# Antibody Fv variants against a DUF6900 domain-containing protein

The target was a DUF6900 domain-containing protein from Alphaproteobacteria.

Target sequence (residues cited without a prefix): MQLTPGDDAMPDKTTPAKGPSEALLLEIATRHFHSIETLETQNSDRLDFHDVAVWAIRAALEAAYAAGHAAATKR

Starting Fv (heavy chain H: and light chain L:, each numbered sequentially): VH: QVQLQQWGAGLLKPSETLSLTCAVYGGSLSGSIWSWIRQPPGKGLEWIGEINSGRQTNYNPSLKSRVTMSVDTSKNQFSLKVSSVTAADTAVYFCARPPDLIGALDVWGKGTTVTVSS VL: QSVLTQPPSASGTPGQRVSISCSGSSSNIGKLLVWWYQQLPGTAPKLLIFDNDERPSGVPDRFSGSKSGTSASLAISGLRSEDEADYYCAARDPRLRADVFGTGTKVTVL

Computed backbone of the complex, before any changes:
Amino acid sequence: MQLTPGDDAMPDKTTPAKGPSEALLLEIATRHFHSIETLETQNSDRLDFHDVAVWAIRAALEAAYAAGHAAATKR
Amino acid sequence: QVQLQQWGAGLLKPSETLSLTCAVYGGSLSGSIWSWIRQPPGKGLEWIGEINSGRQTNYNPSLKSRVTMSVDTSKNQFSLKVSSVTAADTAVYFCARPPDLIGALDVWGKGTTVTVSS
Amino acid sequence: QSVLTQPPSASGTPGQRVSISCSGSSSNIGKLLVWWYQQLPGTAPKLLIFDNDERPSGVPDRFSGSKSGTSASLAISGLRSEDEADYYCAARDPRLRADVFGTGTKVTVL
């Protein structure tokens, strides 16, 4: 078995695994979670922790699932 | 397929409160964001605000002090109030479900013409 | 409310290509997705482009969208008389917790 650094059967850095864009994720979050302006850590608990309603969580997860399904069936 | 039907008083005097209602048919309020948009005669679209079924709201900062939106889940309806109207509030008002990430969910009401006498 | 800037008008003859620019900022177009509406006279707006460059079912492929930096563009190729309408770009601005619309472009088919 031969392994090389940064190349051992793991995500290829030059060909990232398919996933949702950061713009897509932020779009969902800002529409469903009143207090969220970014999904990046701001290195502060006050800015990174949010009280969110369970129905908003469900709606955001359903939106992400629908977007992923639409992208897959479109291809 | 989801359809929106909207209604409310179309002629107001200055200082009165505009009140519009939008009913959702063929779908549920839950899981989506619901919006009001207006268009003054001969002018562009202006976003007024949005609300979800949990009554969390975001409003256009320029209108925020005068705008209230609400939802009635038992009737599958959402509503808009704009207080202290002036002639500048004369517009066609649309309720809408704005596009989500798949585009197939974009739905608009037919619009309600609101005229505020000058 | 912030607005996205569009030219007030654009025109072409049938068969030509018309492009409409939409200029925003790093807080809206620069971070988030752009969508476009077509509004025929006397009607509600209709979604034309979402996710920067995707077309809903039923929108002809002669409509295309693109985004670069803080600006977006809608192109109409093979212009037809039924394309005479107002066109609006839109984007979310998370800093404002609001959607922002473009100023609108009236397309005239000569």

All structures and effects on binding are a prediction model's estimates, presumably reasonable but never measured.

## The loops around target T30 and R31

L:R92F replaced a CDR-L3 arginine that hydrogen-bonded to the backbone of target T30 and lay against the like-charged R31. Taken alone, this variant was predicted to bind more tightly than the starting design, and it became the current lead. L:F92 packed against T30 and R31, and the pose shifted, bringing L:W35 onto E27 and moving H:I33 off R31 and H32. Relief of charge repulsion probably contributed.

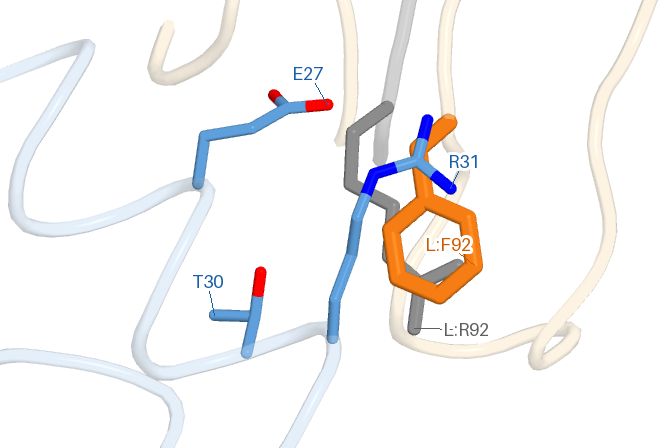
L:R92F, with the old side chain in gray, the new one in orange, and target E27, T30 and R31 in blue. The close-ups each come from a single predicted structure, whose polar contacts are dashed; the text goes by what most predictions agree on, which may be fewer bonds.

L:L32N and L:R97K were made together. The CDR-L1 leucine had touched target L26 and E27, while the CDR-L3 arginine had hydrogen-bonded to the T30 and R31 backbone and rested on H34. The predicted verdict on binding was a severe worsening. The model could not place the variant reliably, so contacts offered no explanation, and neither mutation could be singled out.

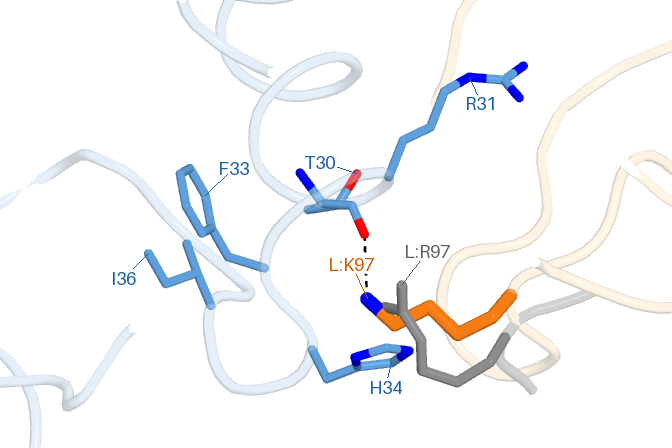
L:R97K with target T30, R31, F33, H34 and I36.

H:I33W in CDR-H1 and H:P98F in CDR-H3 replaced two residues that lacked consistent target contact in the current lead. When the pair was tried, modelled binding rose, and both mutations were carried forward. H:W33 met target R31 and H32, and H:F98 also met R31. In a shifted pose, H:E50 gained a salt bridge to R31 and H:Q56 reached H32 and A56, while H:L101 left L24, E27 and I28. Aromatic rings pack well against arginine, which may explain the gain, although the two contributions were not separated.

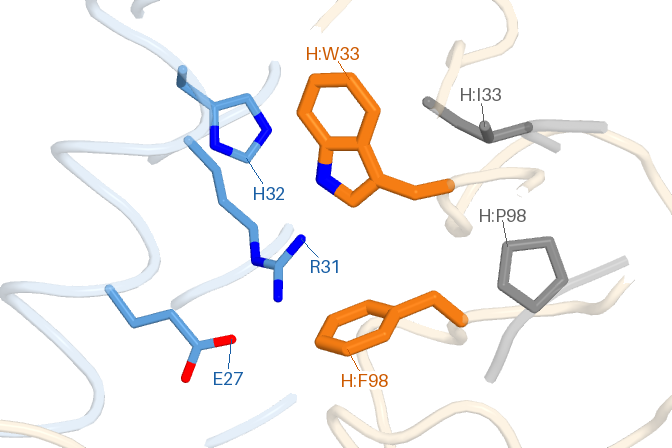
H:I33W and H:P98F with target E27, R31 and H32.

L:F92D put a carboxylate in place of the ring lying across target E27, T30 and R31. In predicted binding, this variant underperformed the current lead. L:D92 hydrogen-bonded to T30 but sat close to the negative E27, which lost its contact with L:W35. With E27 and R31 both nearby, either charge at this position apparently met repulsion that phenylalanine avoided.

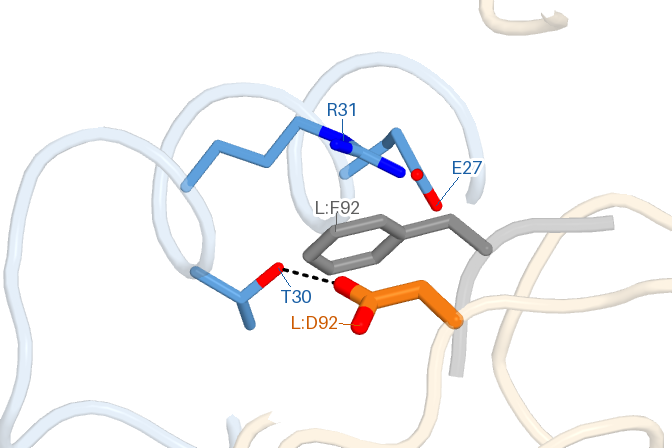
L:F92D with target E27, T30 and R31.

## The heavy chain near target A59 and A63

H:N52T altered a CDR-H2 residue that grazed target H32 and A59, and the accompanying H:D100S altered a CDR-H3 residue resting on A63. The variant's computed grip was much looser than before. H:T52 had no persistent contact, whereas H:S100 stayed on A63. These modest changes did not explain so large a loss.

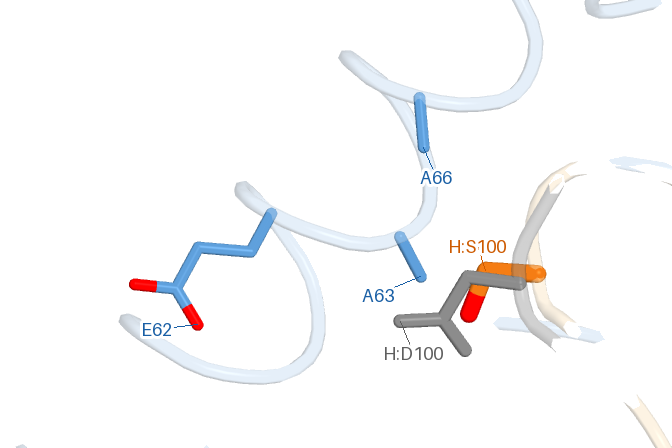
H:D100S with target E62, A63 and A66.

H:D100L exchanged the same aspartate, beside target A63, for a hydrophobic residue of similar shape. On its own, it was predicted to leave the Fv binding far less tightly than the current lead. No dependable pose emerged. The aspartate may have supported the loop conformation or the local charge balance, but its contact with alanine did not reveal why it mattered.

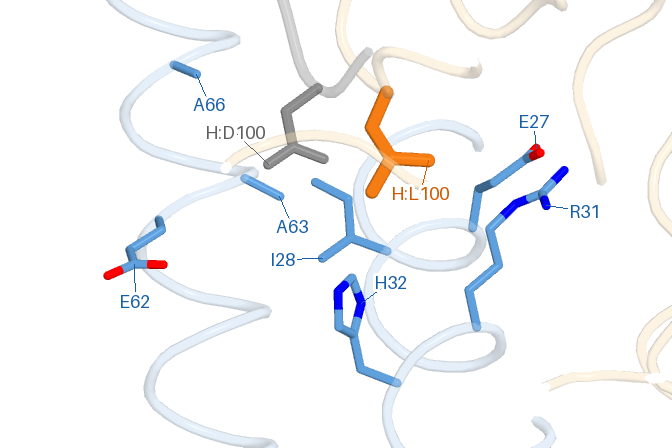
H:D100L with target residues including R31, H32, E62 and A63.

## CDR-L1, CDR-H2 and CDR-L3

L:L32H changed the leucine that lay along target A23, L26 and E27. Binding was judged by the model to have worsened sharply. Histidine kept only the L26 contact, L:K31 lost its hold on L26, and L:D99 came near the like-charged E27. A rigid, polar ring may have fitted poorly against this helix and displaced its neighbors.

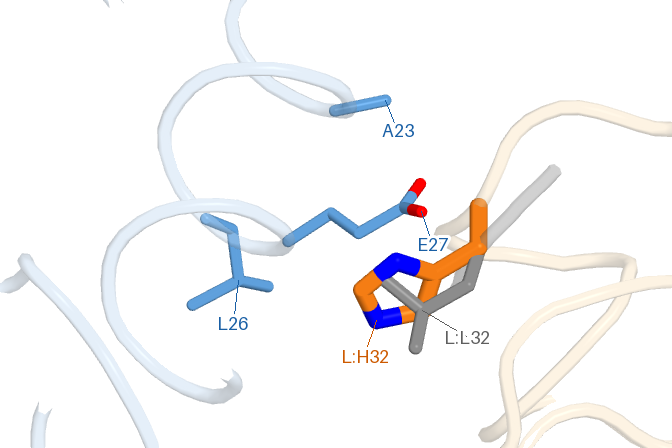
L:L32H with target A23, L26 and E27.

H:Q56R replaced a CDR-H2 glutamine that hydrogen-bonded to the backbone of target H32 and touched A56. With this mutation, binding dropped, according to the model. The arginine bonded instead to the R31 backbone and leaned on H34, while L:R97 traded its backbone bond at R31 for one at I36. The shorter, neutral glutamine seemed better suited to bridging H32 and A56.

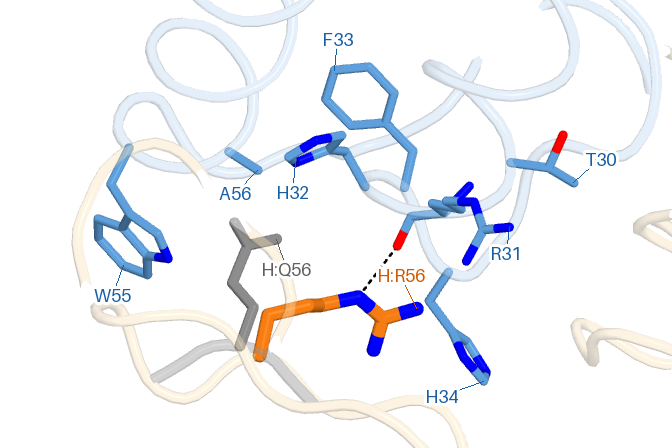
H:Q56R with target residues including R31, H32, H34 and A56.

L:R95H changed a CDR-L3 arginine in marginal contact with target E37. The variant's predicted binding paralleled that of the current lead, and it was not retained. Histidine packed against E37 and hydrogen-bonded to it, perhaps only making up for the loss of arginine's charge attraction.

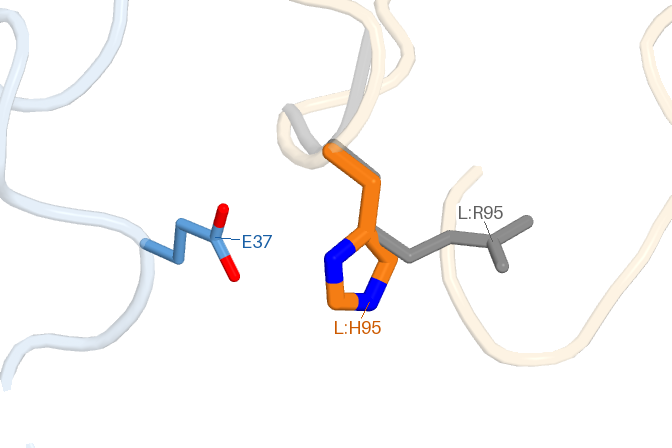
L:R95H with target E37.

H:N58W replaced a CDR-H2 asparagine that hydrogen-bonded to the backbone of target R31. The modelled grip was far looser than before. Tryptophan spread over T30, R31, F33 and H34, but the asparagine's bond disappeared, as did the one from L:R97 to the T30 backbone. The added bulk probably disrupted polar contacts that broader packing could not replace.

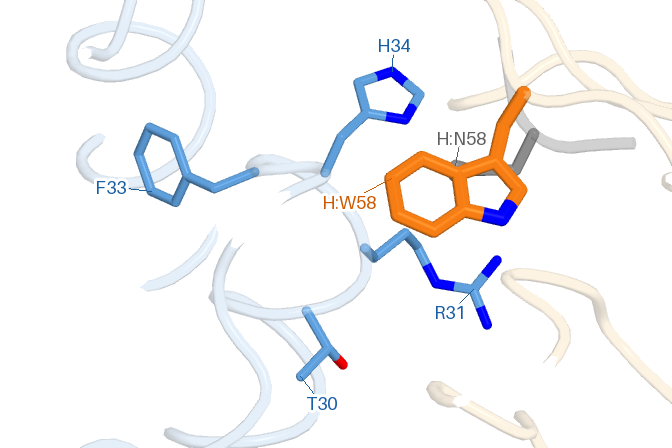
H:N58W with target T30, R31, F33 and H34.

## Side chains facing target R31

H:W33N removed the ring lying against target R31 and H32, and was combined with L:R95H at the fringe of E37. Taken together, the mutations were expected to give much weaker binding than the current lead. Neither new residue held a stable contact, the salt bridge from H:E50 to R31 was lost, and H:Q56 left H32 and A56. Because L:R95H alone had made little difference, losing the tryptophan was the likelier cause.

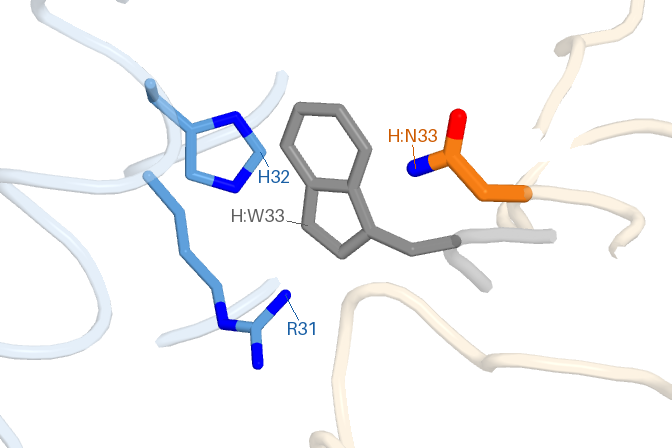
H:W33N with target R31 and H32.

H:E50D shortened the CDR-H2 acid paired with target R31, while L:L32M replaced the leucine on A23, L26 and E27. The computed verdict was that binding worsened greatly. H:D50 kept the salt bridge and L:M32 still touched L26 and E27, but H:N58 lost its bond to the R31 backbone and L:W35 left E27. The shorter acid may have pulled the interface out of register, although methionine could equally have been responsible.

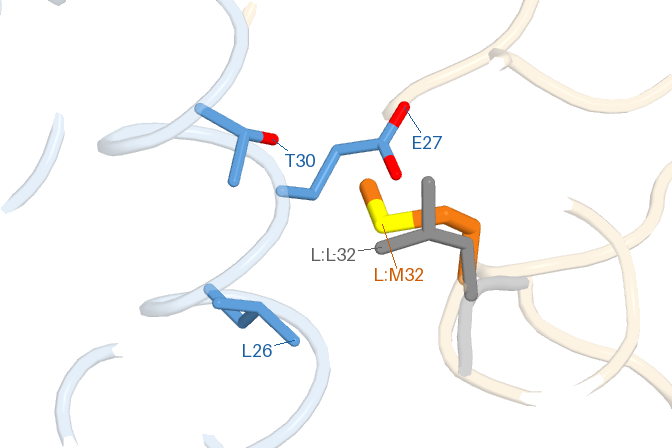
L:L32M with target L26, E27 and T30, the old binder superimposed on the new pose.

H:E50I and L:D99G removed both carboxylates that formed salt bridges with target R31. When they were tried, predicted binding dropped steeply. The model did not settle on a trustworthy arrangement of the complex. Leaving R31 without a countercharge was a plausible cause, but neither mutation was examined separately.

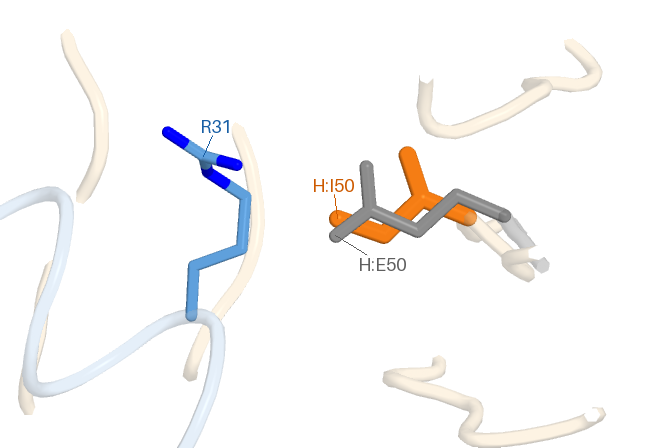
H:E50I with target R31.

## CDR-H2 and CDR-L1

H:N52L replaced the asparagine that skimmed target H32 and A59. In modelled binding the variant matched the current lead, which was kept. Leucine touched the same residues just as lightly, while H:R55 gained contact with W55 and H:Q56 lost its bond to the H32 backbone. These changes may have offset one another.

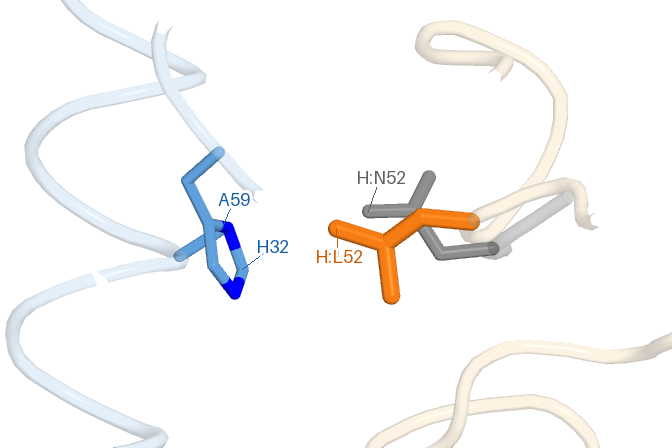
H:N52L with target H32 and A59.

L:L32T put a smaller, branched residue in place of the leucine against target A23, L26 and E27. The predicted grip was tighter than before, and the variant became the current lead. Threonine only brushed A23, but L:P94 now reached L26, and L:R97 settled against T30 while losing its bond to the R31 backbone. A compact side chain here may have let CDR-L3 sit closer to the helix.

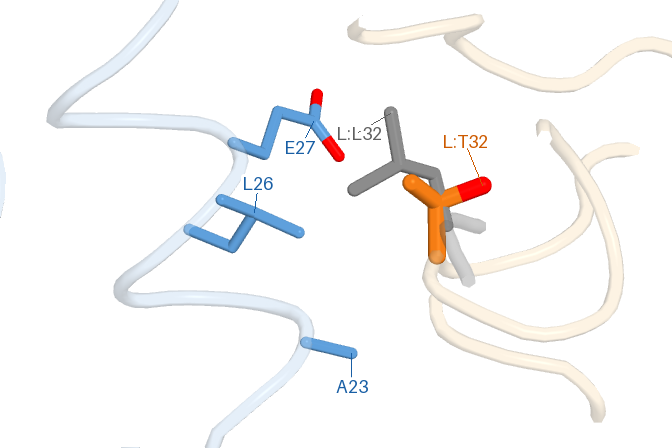
L:L32T with target A23, L26 and E27.

H:N58P removed the asparagine bonded to the backbone of target R31, and L:T32H replaced the threonine at the edge of A23. As a pair, they were predicted to make binding far weaker than in the current lead. No reliable pose was available to interpret. Either mutation could have contributed, since proline cannot donate a hydrogen bond and histidine at L:32 had already fared badly alone.

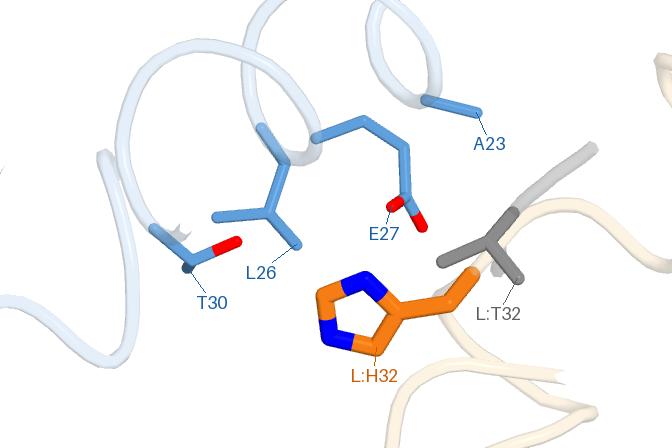
L:T32H with target A23, L26, E27 and T30.

## The interface as a whole

The best design overall carried H:I33W, H:P98F, L:L32T and L:R92F. It was predicted to bind far better than the starting Fv, and its interface was modelled with moderate confidence.

Final sequence: VH: QVQLQQWGAGLLKPSETLSLTCAVYGGSLSGSWWSWIRQPPGKGLEWIGEINSGRQTNYNPSLKSRVTMSVDTSKNQFSLKVSSVTAADTAVYFCARFPDLIGALDVWGKGTTVTVSS VL: QSVLTQPPSASGTPGQRVSISCSGSSSNIGKTLVWWYQQLPGTAPKLLIFDNDERPSGVPDRFSGSKSGTSASLAISGLRSEDEADYYCAAFDPRLRADVFGTGTKVTVL

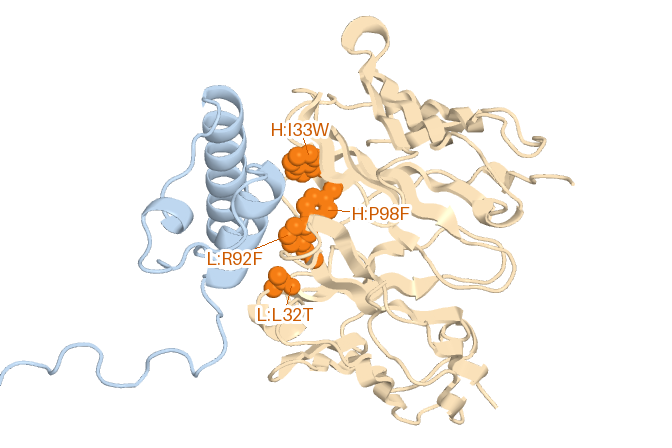
The final complex, with the target in pale blue, the binder in pale orange, and side chains that differ from the start as orange spheres.

The predictions favored a binder organized around target R31, with aromatic side chains at H:33, H:98 and L:92 packing against it and the acids H:E50 and L:D99 pairing with its charge. They also favored hydrogen bonds to the target backbone from T30 to H34, supplied by H:Q56, H:T57, H:N58 and L:R97. Aspartate was preferred at H:100, and a compact threonine at L:32, while H:52 and L:95 each tolerated a substitution without benefit.

The changes to avoid, by these predictions, were a charge at L:92, histidine at L:32, arginine at H:56, a bulky ring at H:58, leucine at H:100, and removal of the rings or acids around R31. Additional packing was not favored in itself, particularly where it displaced hydrogen bonds to the target backbone.